Designing a minibinder against methylated-DNA--[protein]-cysteine S-methyltransferase

A tyrosine on a loop stands out at this site on methylated-DNA--[protein]-cysteine S-methyltransferase, a DNA repair protein. Nearby runs a helix bearing leucines and positively charged side chains. The binder is a helical protein of 69 residues. All structures and binding effects described here are computed, and none is measured.

Target sequence: MARELRSKSFDEKVWLKLKEIPYGRVTTYKAIAIALGKPNAARAVGNACRKNPSAPDVPCHRVVKSNGGLGGYAKGPKRKKLLLQSEGVEIKNGVVENFYKILLKPRHI

Starting binder sequence: DSSEEMKRLRRILERIVREAKNKEEAEQRIKEVLKRIREEGGEDAEEMVEILMHPFIRYYPPLKKLLQQ

Backbone model:
């Protein structure tokens, strides 16, 4: 019998949280982990983002490292950069400019 | 800078879609913008085209044909 755990899996909870990140804003893997009540799960959030079946409509490209570094993306780091740039996010040397100005905290996602 | 250029290109495409009264005119004007991007965008050109066109193709799927060179 196929199990239905995937309909409410950790990955699916992550993807629902991704939908809450507005255009032109970013958050972090850690912030999503905290928002899901699993503050030590940032790596698992990253793995969930890489499995995102609906990129870029479910906007995993808007999730970055806590230091503002871009991190990975399912379709490669160049595409993540271009997606963020198309949304007006400035990136220099692989790091989001004005990071704390556009960063969403856990309570806002 | 490249964030400003991507944003400017998006706005140009939005204006074309908004102002077009004729689908053929809109497609031709969009085609010219994409041609410019492909000529000037170097190794990033095709990814820029796909990214910029995605929101418009979601709204009007026949535009997808313009992704083919």
């Amino acid at each position: 019998m196929a199990r239905e755990l995937r309909s409410k899996s950790f990955d699916e909870k992550v993807w629902l949280k991704l939908k809450e990140i507005p255009y032109g804003r970013v958050t972090t893997y850690k912030a999503i982990a905290i928002a899901l009540g699993k503050p030590n799960a940032a790596r698992a959030v990253g793995n969930a983002c890489r499995k995102n079946p609906s990129a870029p409509d479910v906007p995993c490209h808007r999730v970055v490292k806590s230091n503002g570094g871009l991190g990975g993306y399912a379709k490669g780091p160049k595409r993540k950069k271009l997606l963020l740039q198309s949304e007006g996010v400035e990136i220099k040397n692989g790091v989001v400019e004005n990071f704390y100005k556009i960063l969403l905290k856990p309570r806002h996602i | 800078d490249s964030s400003e250029e991507m944003k400017r290109l998006r706005r140009i495409l939005e204006r074309i879609v908004r102002e077009a009264k004729n689908k053929e005119e809109a497609e031709q004007r969009i085609k010219e913008v994409l041609k410019r991007i492909r000529e000037e965008g170097g190794e990033d050109a095709e990814e820029m085209v796909e990214i910029l066109m995605h929101p418009f193709i979601r709204y009007y799927p026949p535009l997808k044909k313009l992704l083919q060179q």

The starting design is the first running best, and a mutation is carried forward only when its variant takes over that role.

Trial 1. Problem: Binder E50, on helix 3, forms a salt bridge with target R79. Could E50M give the binder a tighter predicted hold? Solution: No, a looser one is predicted, and the model cannot place the binder with confidence. Methionine has no charge to pair with the arginine, which is the likely cost.

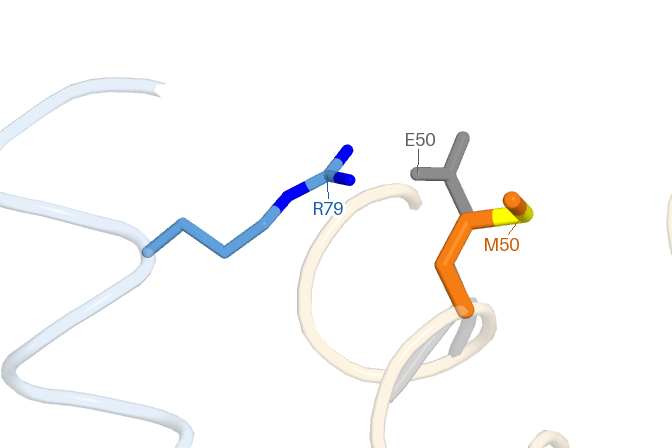
E50M beside target R79, with the old side chain gray, the new one orange and target residues blue. Dashes in these pictures mark polar contacts in a single prediction; only those that persist from model to model count as bonds in the text.

Trial 2. Problem: Binder D44, in a loop, forms a salt bridge with target K78. Indicate whether D44E raises, lowers or preserves predicted binding. Solution: It lowers predicted binding, and no reliable pose emerges. The charge is unchanged, so glutamate's extra length may fit poorly here.

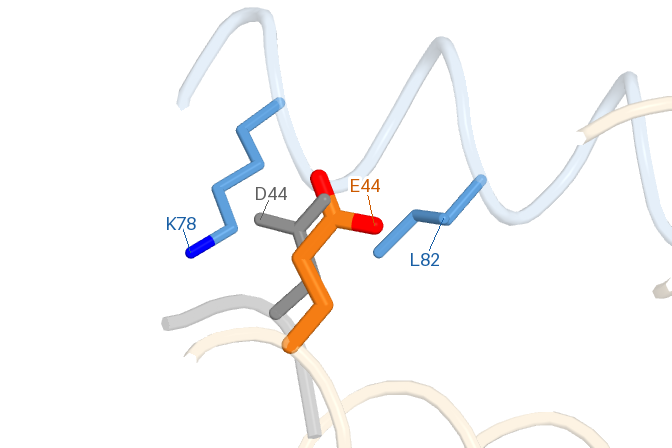
D44E with target K78 and L82.

Trial 3. Problem: Binder E47, on helix 3, also pairs with target K78. Would E47L be a step backward? Solution: No, it is a predicted step forward and becomes the running best. The leucine lies against target K78, R79 and L82, probably benefiting because the long stems of lysine and arginine form a greasy surface with the target's leucine. Target K78 also gains a salt bridge from binder E43 and packing from D44, although binder R58 loses its bridge to target D57.

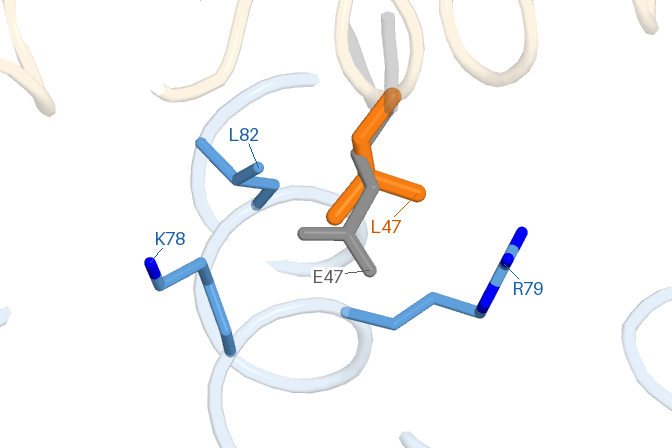
E47L with target K78, R79 and L82.

Trial 4. Problem: Binder S3, on helix 1, rests against target Q85 and hydrogen-bonds to it and to the backbone of I91. Can the S3D variant out-bind the running best in the model? Solution: No, it is predicted to fall far short, and its placement is uncertain. A small, neutral hydroxyl may suit this spot better than a charge that lies near target E90.

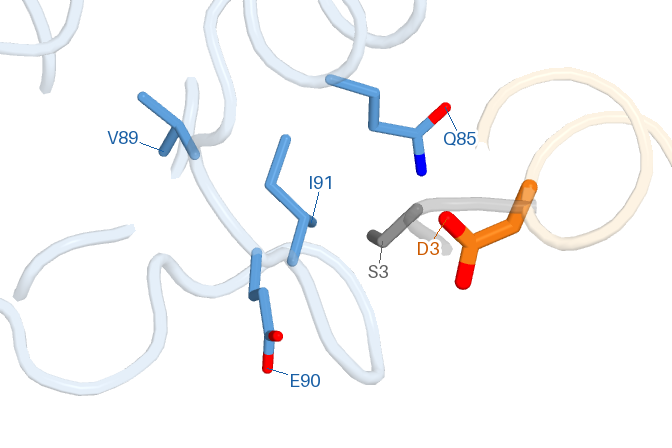
S3D with target Q85, V89, E90 and I91.

Trial 5. Problem: Binder L63, on helix 3, has no lasting contact with the target. Could L63I tighten the predicted hold? Solution: No, the modelled hold is looser. Isoleucine makes no lasting contact either, so the contacts do not explain the loss. Branching close to the backbone may suit the helix less well.

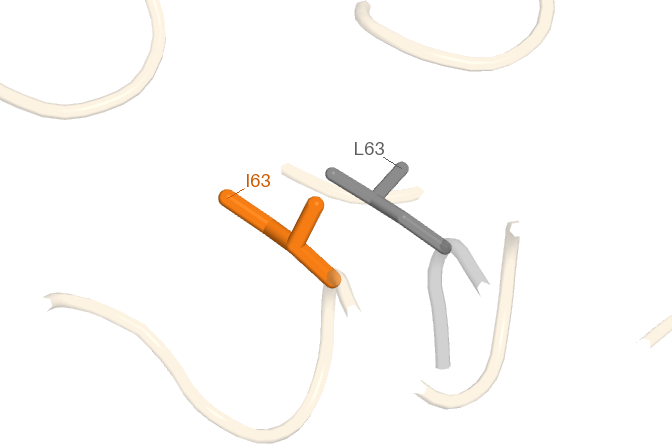
L63I, with no target residue near enough to draw.

Trial 6. Problem: Binder S3 bonds to target Q85 and the I91 backbone, while M6, a turn along helix 1, nestles against target L82, Q85 and S86. Indicate whether S3Q/M6D raises, lowers or preserves predicted binding. Solution: It lowers predicted binding sharply and leaves no trustworthy pose. Putting a charge against the target's leucine is a plausible cause, but the two mutations cannot be judged separately.

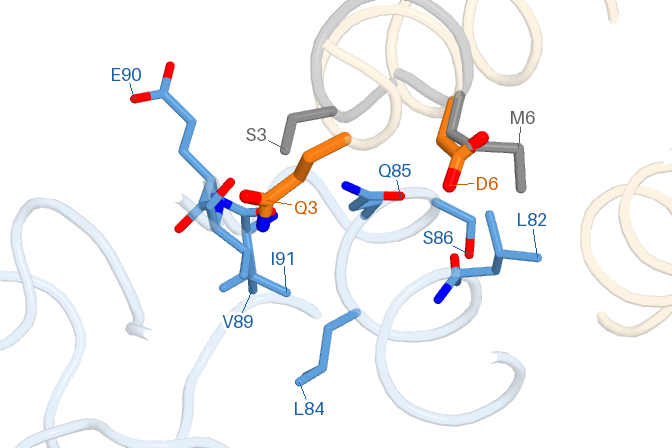
S3Q/M6D in superimposed designs, with target L82, Q85, S86 and their neighbors.

Trial 7. Problem: Binder P55, on helix 3, makes no consistent target contact. Would P55T be a step backward? Solution: No, it is a large predicted step forward and joins E47L in the running best. The threonine hydrogen-bonds to target S86. Binder R10 now packs against target S86 and G88, R58 regains its bridge to target D57, and binder E4 no longer sits close to the like-charged target E90. Both the new hydroxyl and the removal of a helix-distorting proline may contribute.

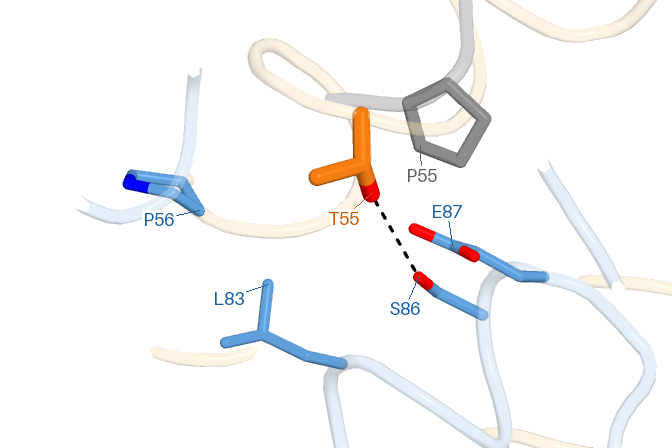
P55T in superimposed designs, with target P56, L83, S86 and E87.

Trial 8. Problem: In the updated running best, binder S3 hydrogen-bonds to target Q85. Can S3D out-bind the running best in this modelled setting? Solution: No, it is again predicted to fall far short. The aspartate keeps the Q85 bond and adds a salt bridge to target K81, so its contacts do not account for the drop. An extra salt bridge does not guarantee a better prediction.

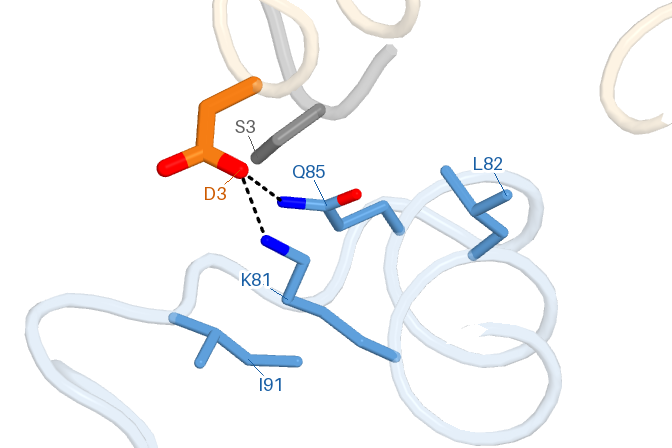
S3D with target K81, L82, Q85 and I91.

Trial 9. Problem: Binder F56, on helix 3, only grazes target Y23 and S86. Could F56Y give a tighter predicted hold? Solution: No, a much looser one is predicted, with no dependable pose. The light contacts say little about why. The ring may occupy a nonpolar space that tolerates an added hydroxyl poorly.

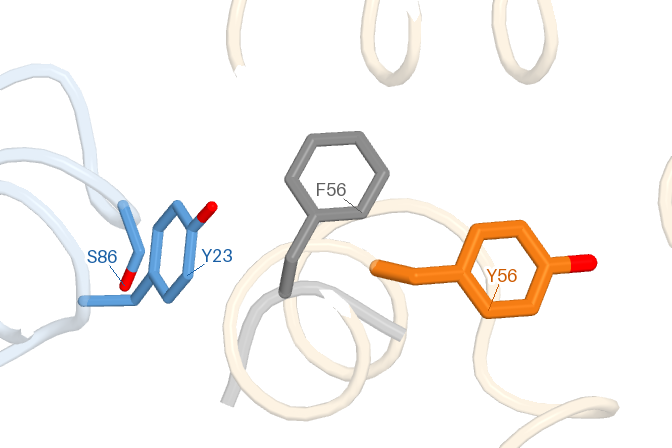
F56Y in superimposed designs, with target Y23 and S86.

Trial 10. Problem: Binder F56 remains in place, brushing target Y23 and S86. Indicate whether F56E raises, lowers or preserves predicted binding. Solution: It lowers predicted binding greatly, and the docking is again uncertain. Both replacements add polarity, which suggests that this position needs a nonpolar side chain, perhaps to support the binder's own fold.

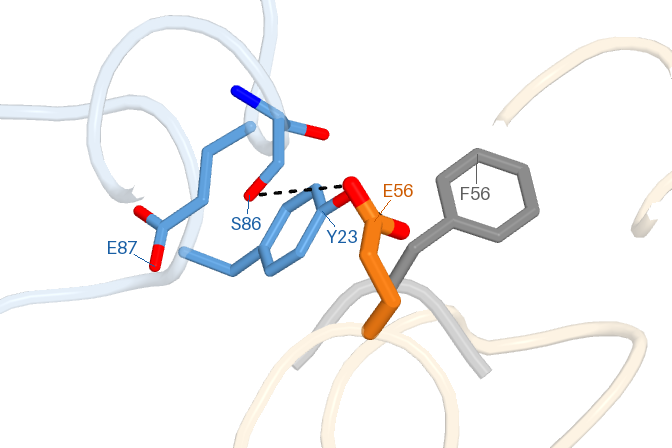
F56E with target Y23, S86 and E87.

Trial 11. Problem: Binder Y60, on helix 3, leans on target Y23. Would Y60F be a step backward? Solution: Yes, predicted binding worsens. Phenylalanine still leans on Y23, so the contacts leave the value of the hydroxyl unexplained.

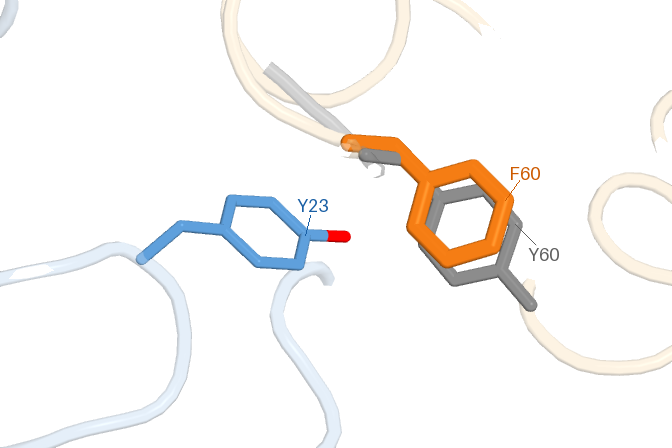
Y60F with target Y23.

Trial 12. Problem: Binder K7, on helix 1, forms a salt bridge with target E90. Can the K7Q variant out-bind the running best in the model? Solution: No, it is predicted to fall short. Glutamine settles against target Q85, binder R10 gains a hydrogen bond to the backbone of target E87, and binder L52 meets target S86. These additions apparently do not repay the lost charge pair.

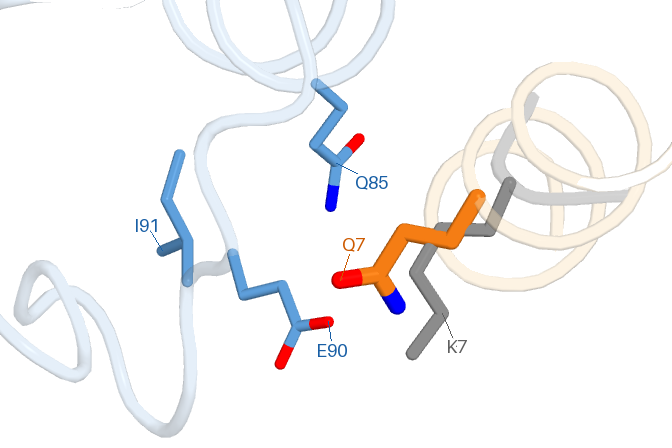
K7Q with target Q85, E90 and I91.

Trial 13. Problem: Binder K7 pairs with target E90, while K31 on helix 2 and M53 on helix 3 have no regular target contact. Could K7R/K31R/M53E tighten the predicted hold? Solution: Yes, a tighter hold is predicted, and all three mutations enter the running best. Arginine keeps the salt bridge and also packs against E90, while R31 and E53 remain out of steady contact. Binder T55 loses its hydrogen bond to target S86. Arginine's broader charged tip may help, but no variant isolates it.

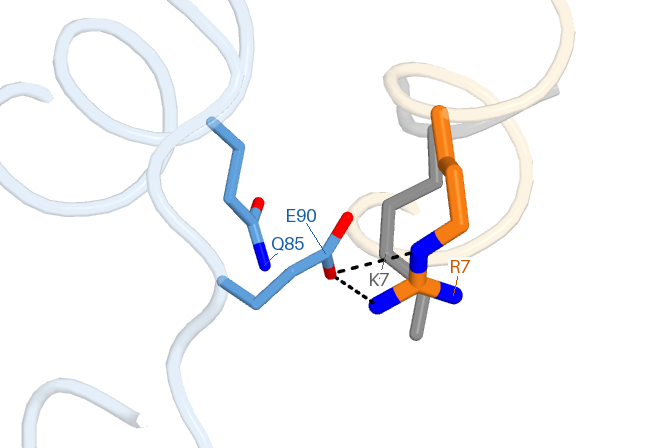
K7R with target Q85 and E90.

Trial 14. Problem: Neither binder V33, on helix 2, nor P62, on helix 3, touches the target consistently. Indicate whether V33A/P62T raises, lowers or preserves predicted binding. Solution: It raises predicted binding, and both mutations are carried forward. T62 packs against target Y23, while A33 makes no lasting contact. Binder I51 and L52 gain packing on target R79 and S86 respectively, and T55 recovers its S86 bond. Some contacts with target K81, P56 and D57 disappear. Replacing a proline may let the helix seat better, though the credit belongs to the pair.

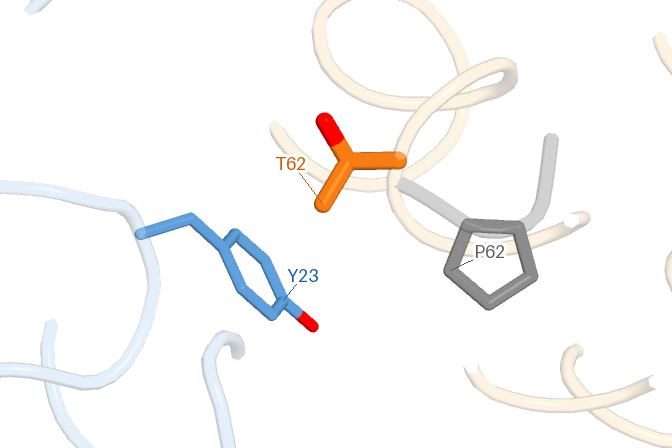
P62T with target Y23.

Trial 15. Problem: Binder M6 sits against target L82, Q85 and S86, and L66, on helix 3, against target Y23. Would M6K/L66F be a step backward? Solution: Yes, predicted binding worsens greatly, and the model finds no convincing pose. As in trial 6, position 6 receives a charge where methionine offered nonpolar packing, but the bulkier ring at 66 could also be responsible.

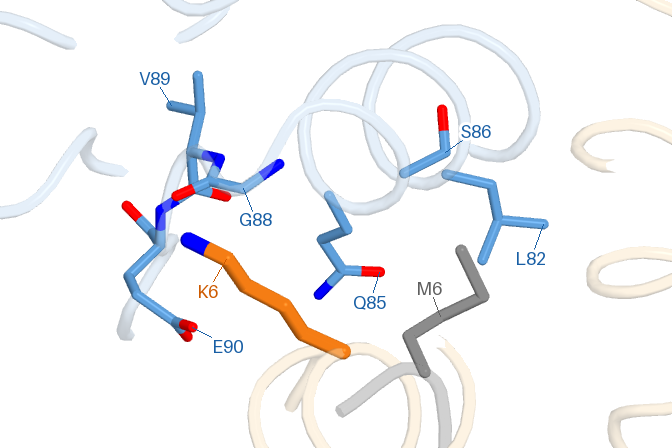
M6K in superimposed designs, with target L82, Q85, S86 and their neighbors.

Trial 16. Problem: Binder S3 hydrogen-bonds to target Q85, R7 pairs with target E90, and L66 touches target Y23. Can S3V/R7F/L66W out-bind the running best in the model? Solution: No, it is predicted to fall far short. V3 packs against Q85, F7 against Q85 and E90, and W66 against Y23. Binder H54 gains a hydrogen bond to target D57, but binder R10, D44 and M48 each lose a contact. Trading a hydrogen bond and a salt bridge for greasy contacts probably hurts, though no single mutation can be blamed.

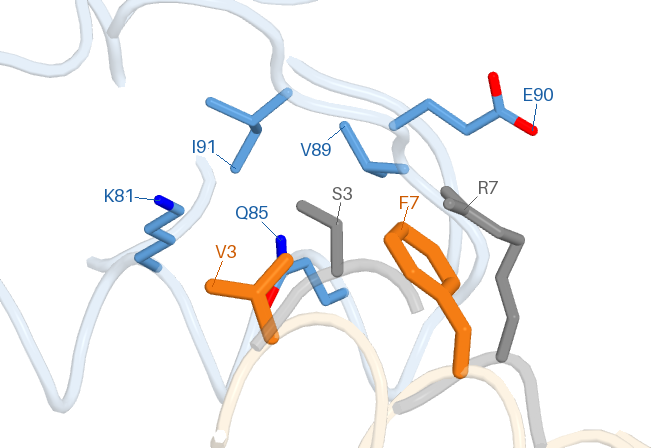
R7F and S3V with target K81, Q85, V89, E90 and I91.

Trial 17. Problem: Binder R7 and E50 form salt bridges with target E90 and R79 respectively, while Y59, on helix 3, packs against target Y23 and hydrogen-bonds to target R62. Could R7Q/E50N/Y59Q tighten the predicted hold? Solution: No, the predicted hold is looser. Q7 scarcely reaches E90, N50 has no lasting contact, and Q59 keeps the R62 bond but leaves Y23. Binder H54 gains a bond to target D57, while binder R10, M48 and L52 lose contacts. The missing salt bridges are likely contributors, in keeping with trials 1 and 12, and the missing ring may matter too.

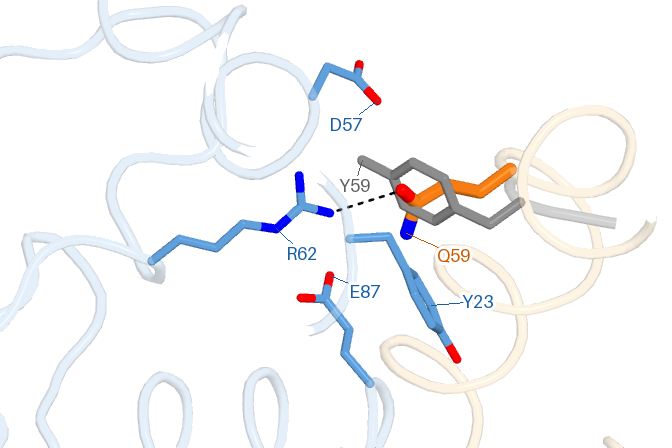
Y59Q with target Y23, D57, R62 and E87.

The best design overall comes from trial 14 and carries K7R/K31R/V33A/E47L/M53E/P55T/P62T. It is predicted to bind far better than the start, with a confidently modelled interface.

Final binder sequence: DSSEEMRRLRRILERIVREAKNKEEAEQRIREALKRIREEGGEDAELMVEILEHTFIRYYPTLKKLLQQ

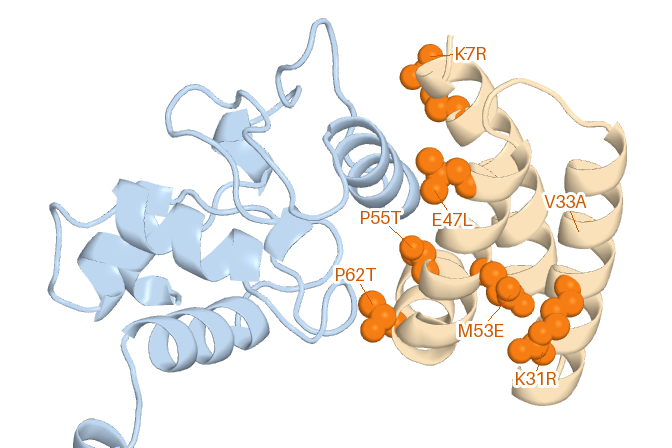
The final complex, with the target pale blue, the binder pale orange and side chains that differ from the start as orange spheres.

What does this target want from a binder? The predictions favor nonpolar side chains over target L82 and the stems of K78 and R79, supplied by binder L47 and I51, with M6 and M48 also covering L82. Around that patch they favor matched charges: a short acid at binder position 44 for target K78, an acid at 50 for target R79, and a base at 7 for target E90. Binder R58 adds a bridge to target D57.

The favored design places small hydroxyl side chains at binder positions 3 and 55, facing target Q85 and S86. It surrounds target Y23 with binder R10, T55, Y59, T62, L63 and L66, and keeps F56 and Y60.

The predictions argue against aspartate at binder position 3, polar replacements at 56, proline at 55, and neutral residues at 7 or 50. Even the conservative swaps D44E, Y60F and L63I fare worse in the model. Charges at 6, large rings at 66 and proline at 62 also look unfavorable, although that evidence comes only from combined mutations.